Mutating a minibinder against a bacterial isomerase

The target is trans-2,3-dihydro-3-hydroxyanthranilate isomerase: MHNYVIIDAFASVPLEGNPVAVFFDADDLPPAQMQRIAREMNLSESTFVLKPRNGGDALIRIFTPVNELPFAGHPLLGTAIALGAHTDNHRLYLETQMGTIAFELERQNGSVIAASMDQPIPTWTALGRDAELLKALGISDSTFPIEIYHNGPRHVFVGLPSIDALSALHPDHRALSNFHDMAINCFAGAGRRWRSRMFSPAYGVVEDAATGSAAGPLAIHLARHGQIEFGQPVEILQGVEIGRPSLMFAKAEGRAEQLTRVEVSGNGVTFGRGTIVL

The starting binder is: VTFPPVRVRSPADFRALMAELRRLAETSPEGFQALVQATDQGSLTSAQFEEYMDVVARFMRKQMKGILGRR

The predicted pose of the binder on its target:
């Protein structure tokens, strides 16, 4: 018998943000059964909390309905918030296949209301398929160089001249399916406030509500191209067009030649809890 | 704390909603969240939604001041 919670990550109220199911005390579940449970839950991801093996606070396994992932953004943030209810610590160290990820927790009246995570520092290059991508998106130009960032998943960034232009996007999803093993992140904004939309047939989503692993790379992209200074936090609003507003806060420290830290944070709220009989 | 559904039908409705959200951000985090949950976001124009989400983002930053270090 295993308890679980559903956290709406990157949201301050239920039914916004990006949900994750977090299963506690999962050491006795075979991985094949974890995968079948994730399929049953049919959320973008489910996580399973195991005893740590490398000095962290827990070992986390992350499953989509169809496969296991070595790293993910909102599922780990949601898991940190869920685990924070079982400790007084303001920091957690969660072990993943990509290494141990450090989290800071924010509490209000004893409850964990937010967390921040250190993300892997990405690498990046030019995409090299700009015209094909612009055609698939139904636009003629990008306001920024079209570059692809890699921090586990691969994230392409396309700039739009306004929020209205961003909201008006109706991508040719069939054409986007030719962009294998990457997500397409379209963005617009100025200064500290940015909007984004993420489309990825390759990653099994039409449009994602909150793409935490792209938030750090977007902050880097904005800083590298002169929209902000390195170390300046940015606010990223995603998921508006699908009715799940999600707020992510990102900061990239250092400089383009030598990044020192990439941090992503957000609120999270418990949507539900339950017990499975397995 | 709960609110009845809030639908914005006029600029005056929007000004009243925003004034109450700003007040609750300082006085009652639970009240702020309840009013956000009750707000019919589909009744906002694009410009109103942007202003509304700016207030929501400021509230979230205040809740995370130890994490973000920019308050």
């Amino acid at each position: 018998m295993h308890n679980y919670v559903i956290i709406d990550a990157f949201a301050s109220v239920p039914l916004e943000g990006n949900p994750v199911a977090v299963f506690f005390d999962a050491d006795d579940l075979p991985p094949a059964q974890m995968q079948r449970i994730a399929r049953e839950m049919n959320l973008s991801e489910s996580t399973f909390v195991l005893k740590p093996r490398n000095g962290g606070d827990a070992l986390i396994r992350i499953f989509t309905p169809v496969n296991e992932l070595p790293f993910a953004g909102h599922p780990l943030l949601g898991t940190a918030i869920a685990l924070g209810a079982h400790t007084d610590n303001h920091r957690l160290y969660l072990e993943t296949q990509m290494g141990t990820i450090a989290f800071e927790l924010e509490r209000q009246n004893g409850s964990v209301i937010a967390a921040s995570m250190d993300q892997p520092i990405p690498t990046w290059t030019a995409l090299g398929r700009d015209a094909e991508l612009l055609k698939a998106l139904g636009i003629s130009d990008s306001t920024f160089p079209i570059e692809i960032y890699h921090n586990g998943p691969r994230h392409v960034f396309v700039g739009l001249p306004s929020i209205d232009a961003l909201s008006a996007l109706h991508p040719d999803h069939r054409a986007l399916s030719n962009f294998h093993d990457m997500a397409i992140n379209c963005f617009a904004g100025a200064g500290r406030r940015w909007r984004s939309r993420m489309f990825s047939p390759a990653y099994g989503v039409v449009e994602d509500a909150a793409t935490g692993s792209a938030a750090g790379p977007l902050a880097i992209h904005l800083a590298r191209h002169g929209q902000i200074e390195f170390g300046q936090p940015v606010e990223i609003l995603q998921g508006v067009e699908i009715g799940r507003p999600s707020l992510m806060f990102a900061k990239a420290e250092g400089r383009a030649e030598q990044l020192t830290r990439v941090e992503v944070s957000g609120n999270g709220v418990t949507f539900g809890r339950g017990t499975i009989v397995l | 704390v709960t609110f009845p559904p809030v639908r914005v039908r006029s600029p005056a409705d929007f000004r009243a909603l925003m004034a109450e959200l700003r007040r609750l951000a300082e006085t009652s985090p639970e009240g702020f969240q309840a009013l956000v949950q009750a707000t019919d976001q589909g009744s906002l124009t694009s410009a109103q939604f942007e202003e509304y989400m700016d207030v929501v983002a400021r509230f979230m930053r205040k809740q995370m001041k130890g994490i973000l270090g920019r308050r």

All structures and binding outcomes here are computational predictions, and none has been measured.

Trial 1. What does P29L, in the binder's helix 2, do to the starting design?

Result: It comes out far behind in the prediction, and the start remains the baseline, the best design so far. P29 rests against target Q108, while the leucine variant cannot be placed reliably on the target. Proline's compact ring restricts the backbone, so leucine may alter the local shape as well as add bulk.

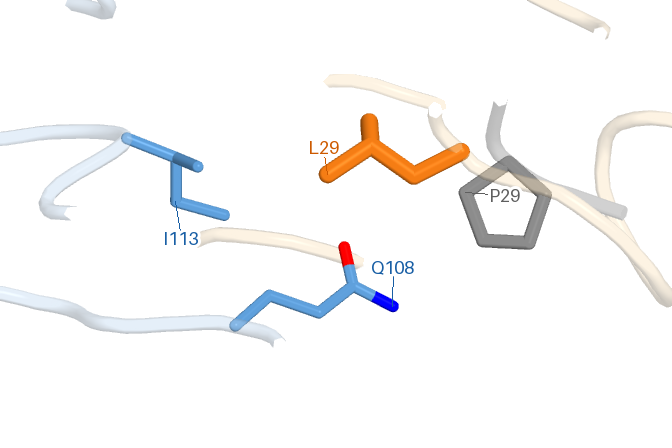
P29L near target Q108 and I113, with the old side chain gray, the new one orange and target residues blue. The close-ups each come from a single predicted structure, whose polar contacts are dashed; the discussion ignores those that don't recur across predictions.

Trial 2. How does M64R, in helix 3, compare with the baseline?

Result: The calculation strongly disfavors it. M64 lies against target A114, F249 and G266, a largely nonpolar strand surface, and with arginine no dependable binding mode emerges. Burying a charge there is probably costly, so methionine stays.

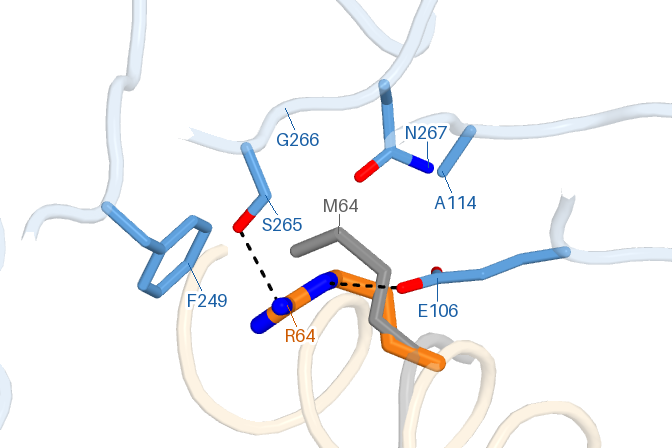
M64R with target E106, A114, F249, S265, G266 and N267.

Trial 3. What follows from S46A, in helix 3?

Result: It is superior by the score and becomes the baseline. Neither serine nor alanine makes a lasting target contact. Elsewhere, binder M60 gains a contact with target A11, and binder R61 no longer sits near the like-charged target R192. Alanine's preference for helices may help, but the cause is uncertain.

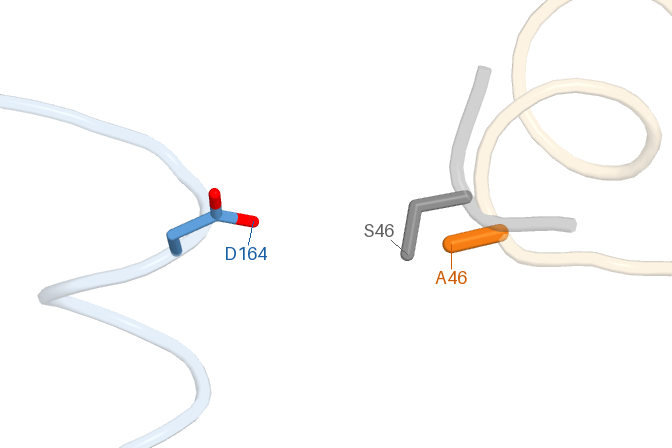
S46A with target D164.

Trial 4. How does the binder fare with M60V, in helix 3?

Result: It comes out ahead in the prediction, and V60 is carried forward. Methionine touches target A11, S12, L247, F249 and N267; valine gives up A11 and S12 and keeps the rest. A compact nonpolar group may fit better beside L247 and F249. Binder R61 also returns to the vicinity of target R192, so relief of that repulsion is a doubtful explanation for trial 3.

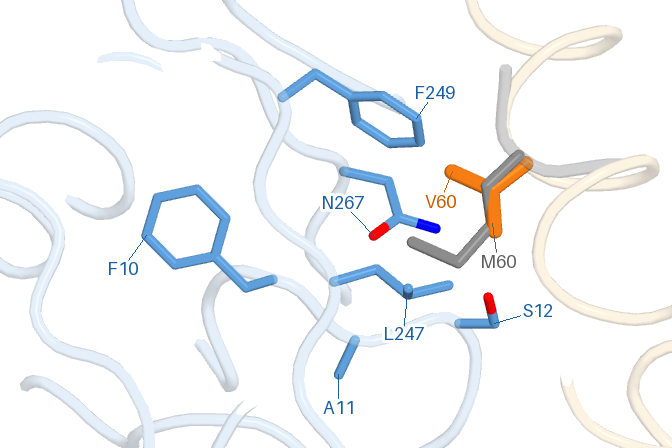
M60V with target F10, A11, S12, L247, F249 and N267.

Trial 5. What is the effect of Q41Y, in the loop between helices 2 and 3?

Result: The prediction is about level, and the baseline keeps Q41. Glutamine hydrogen-bonds to target E16, whereas tyrosine bonds to the backbone of target G243 and leans on P245. The exchange appears to be an even one.

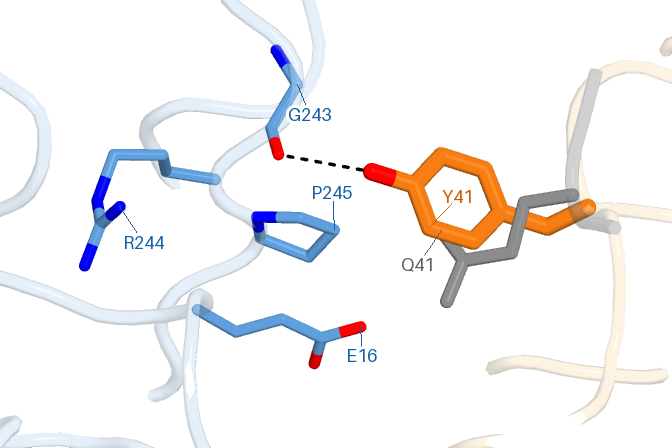
Q41Y with target E16, G243, R244 and P245.

Trial 6. What happens when Q37E in helix 2, D54S and L68V in helix 3, and R71Y at the C-terminus are combined?

Result: The set is far inferior by the score and is dropped. In the baseline, Q37 touches target V13, D54 forms a salt bridge with target R193, and L68 grazes target F249 and S265. R71 pairs with target E263 while lying against the like-charged K251. The variant has no reliable placement. Losing the salt bridges or putting a charge beside V13 could contribute, but no mutation can be singled out.

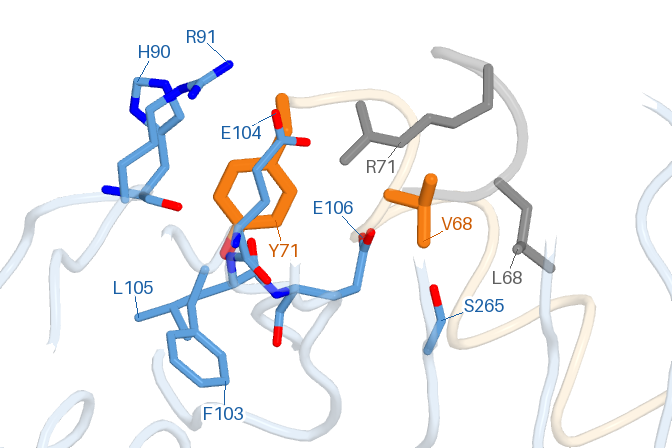
R71Y and L68V laid onto the earlier design's pose, with target H90, R91, F103, E104, L105, E106 and S265.

Trial 7. Where does E30L, in helix 2, leave the design?

Result: It falls behind in the prediction, so E30 is retained. Glutamate only brushes target N109, and leucine has no persistent partner. So faint a contact explains little, though a polar residue may suit this peripheral position better.

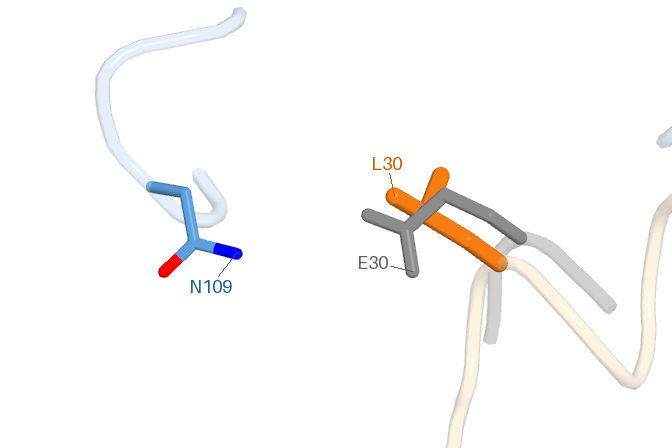
E30L with target N109.

Trial 8. What does R71P do at the binder's C-terminus?

Result: The score is essentially unchanged, and the baseline stands. Proline loses the salt bridge with target E263 and the contact with K251, but also escapes the repulsion from K251. These effects may cancel, or the chain end may simply contribute little.

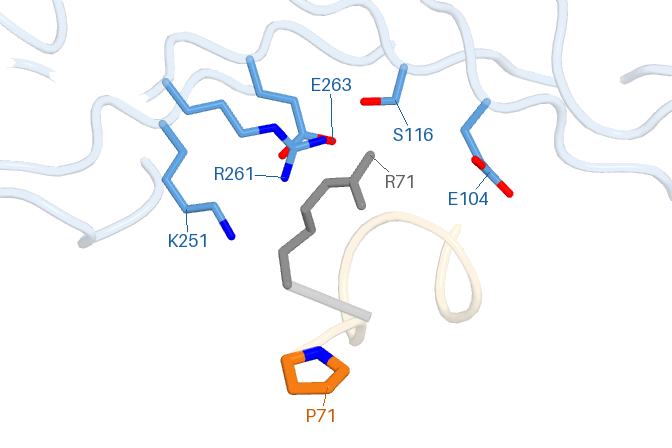
R71P with target E104, S116, K251, R261 and E263.

Trial 9. How does L68K, late in helix 3, compare?

Result: The calculation disfavors it by a wide margin, and L68 stays. Leucine only skims target F249 and S265, yet with lysine the binder's position becomes uncertain. Leucine may shelter the edge of the nonpolar patch or support the binder's own fold; its light contacts alone do not explain so large a loss.

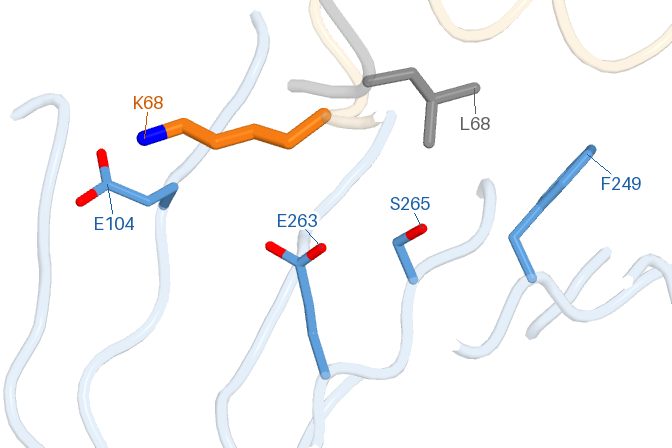
L68K with target E104, F249, E263 and S265.

Trial 10. What comes of making M53S, D54H, R61L and I67A together in helix 3?

Result: This variant lands far behind in the prediction and is set aside. In the baseline, M53 covers target L237, P245 and L247, and D54 pairs with target R193. R61 pairs with target E235 and lies against F249. I67 nestles among target E106, A114, A115 and S116, with a backbone hydrogen bond to E106. No trustworthy complex is modelled after the changes. Shrinking nonpolar side chains while removing salt bridges plausibly strips away too much, though the shares are unknown.

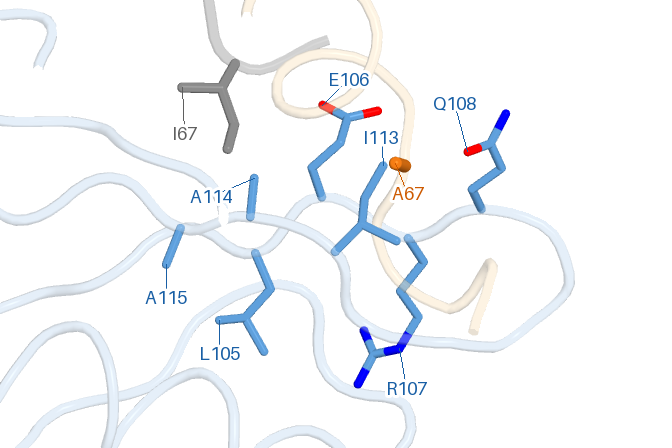
I67A laid onto the earlier design's pose, with target L105, E106, R107, Q108, I113, A114 and A115.

Trial 11. How does the loop mutation Q41V fare alongside R61K, G66S and L68V in helix 3?

Result: The combination is inferior by the score and is not kept. V41 loses the hydrogen bond to target E16, and V68 loses leucine's light contacts. K61 preserves the E235 salt bridge and F249 contact without crowding target R192. S66 hydrogen-bonds to target E106, as glycine's backbone does in the baseline. Binder E30 gains a hydrogen bond to target N109, and binder I67 reaches target E104. These gains evidently fall short, but the loss cannot be assigned to one mutation.

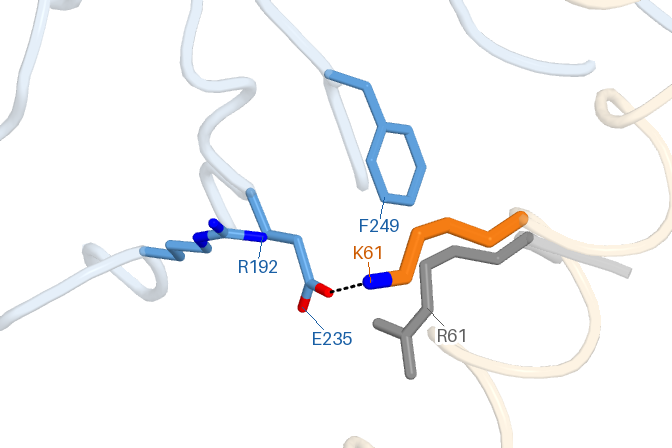
R61K with target R192, E235 and F249.

Trial 12. What is the combined effect of Q41E in the loop, E50Y and L68E in helix 3, and R71D at the C-terminus?

Result: The calculation heavily disfavors the group, leaving the baseline in place. No reliable pose is found, so the explanation rests on the old contacts. Acidic residues replace Q41, the partner of target E16, and R71, the partner of target E263, inviting repulsion. L68E puts a charge near target F249, while E50Y changes a residue that merely grazes target I163. Any of these could contribute.

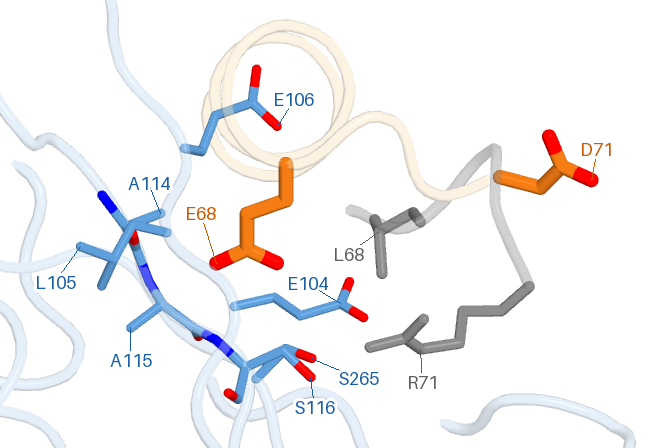
R71D and L68E laid onto the earlier design's pose, with target E104, L105, E106, A114, A115, S116 and S265.

Trial 13. What happens with M64D, in helix 3?

Result: It is much inferior by the score, and M64 remains. Methionine sits against target A114, F249, S265 and G266, while the aspartate variant has no convincing placement. Together with M64R, this suggests that the site needs a nonpolar side chain and tolerates neither charge.

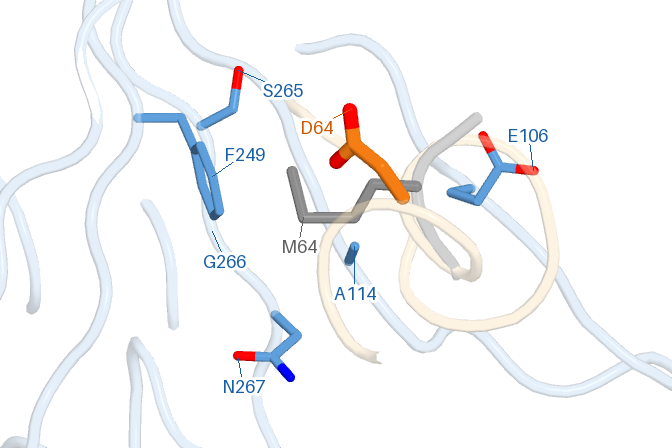
M64D laid onto the earlier design's pose, with target E106, A114, F249, S265, G266 and N267.

Trial 14. How do Q37L in helix 2, Q41I in the loop, and E50H and A57S in helix 3 perform together?

Result: The calculation favors them, and all four enter the baseline. L37 keeps the contact with target V13, now with a nonpolar side chain. I41 trades the hydrogen bond to target E16 for contact with P245, and H50 gives up a faint touch on target I163. S57 exchanges alanine's contact with target L247 for a hydrogen bond to E235. Binder M53 loses target P245, and binder V60 loses target N267. Better nonpolar matching and the new hydrogen bond are plausible benefits, but none is tested alone.

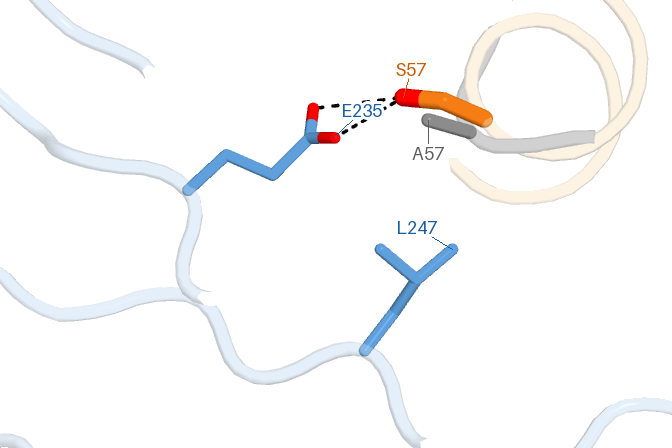
A57S with target E235 and L247.

Trial 15. What does K65Y, in helix 3, do to this baseline?

Result: It trails far behind in the prediction, so K65 is kept. Lysine makes only glancing contact with target E106, yet the tyrosine variant cannot be positioned with confidence. A positive charge may suit this acidic neighbor, but the contacts do not account for the size of the effect.

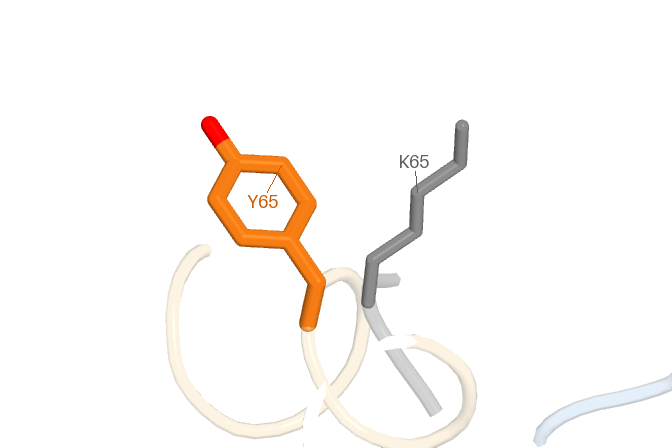
K65Y, with no target residue close enough to be drawn.

Trial 16. How does I41F, in the loop, compare?

Result: The two are about even by the score, and I41 stays. Phenylalanine keeps the contact with target P245 and adds G243. As with tyrosine earlier, a ring seems to be accommodated here without a clear benefit.

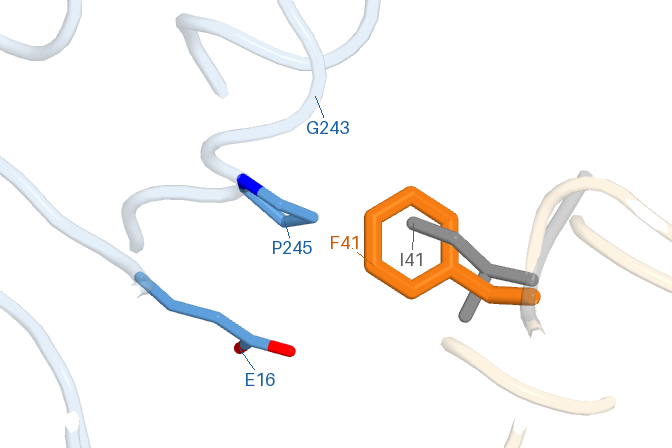
I41F with target E16, G243 and P245.

Trial 17. What is the effect of D54E, in helix 3?

Result: It is disfavored by the calculation, and D54 is retained. Both residues form a salt bridge with target R193, so the contacts do not explain the difference. The longer glutamate may pay more to hold the required geometry.

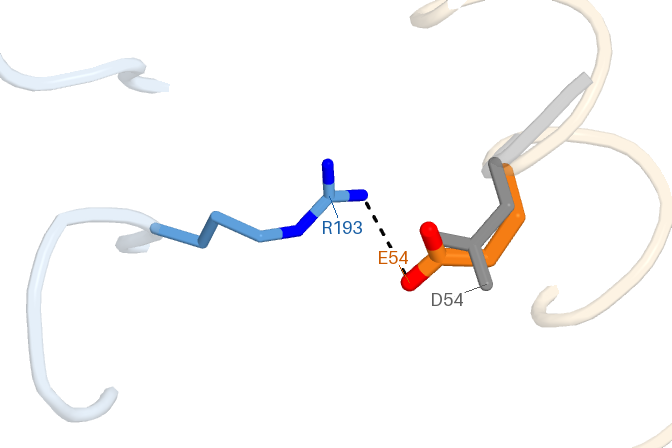
D54E with target R193.

The best design overall comes from trial 14 and carries Q37L, Q41I, S46A, E50H, A57S and M60V. It comes out far ahead of the start in the prediction, with a confidently modelled interface.

Its sequence is: VTFPPVRVRSPADFRALMAELRRLAETSPEGFQALVLATDIGSLTAAQFHEYMDVVSRFVRKQMKGILGRR

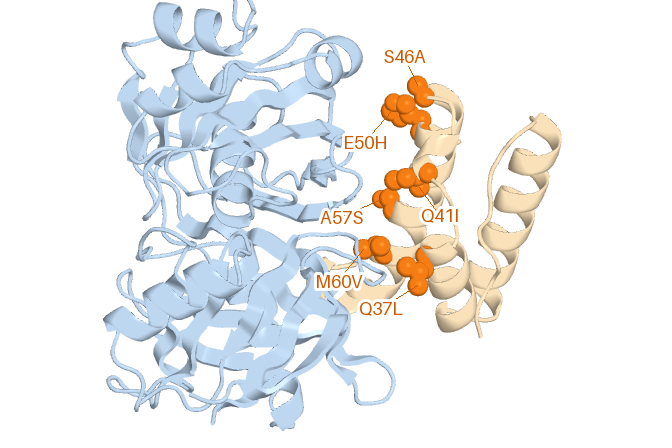
The final complex, with the target pale blue, the binder pale orange and side chains that differ from the start as orange spheres.

The predictions favor a binder that lays nonpolar helix 3 side chains across the target's strands: M53 on L237 and L247, V60 on L247 and F249, M64 on A114 and F249, I67 on A114 to S116, and L68 beside F249. Single mutations support a compact residue at binder position 60 and uncharged, nonpolar ones at 64 and 68. On the target's loops, binder V36 and L37 meet V13, F49 meets V240, and I41 meets P245, where a ring does about as well.

Around this core, the favored design has a short acid, D54, facing target R193, with hydrogen bonds from binder S57 to E235, Q63 to Q108, Q33 to the S12 backbone, and the backbone of G66 and I67 to E106. The calculation also favors alanine at binder position 46 and is largely indifferent to the terminal salt bridge. It argues against charging positions 64 or 68, lengthening D54, or putting leucine at 29 or 30 or tyrosine at 65, even though some of these positions make very little target contact.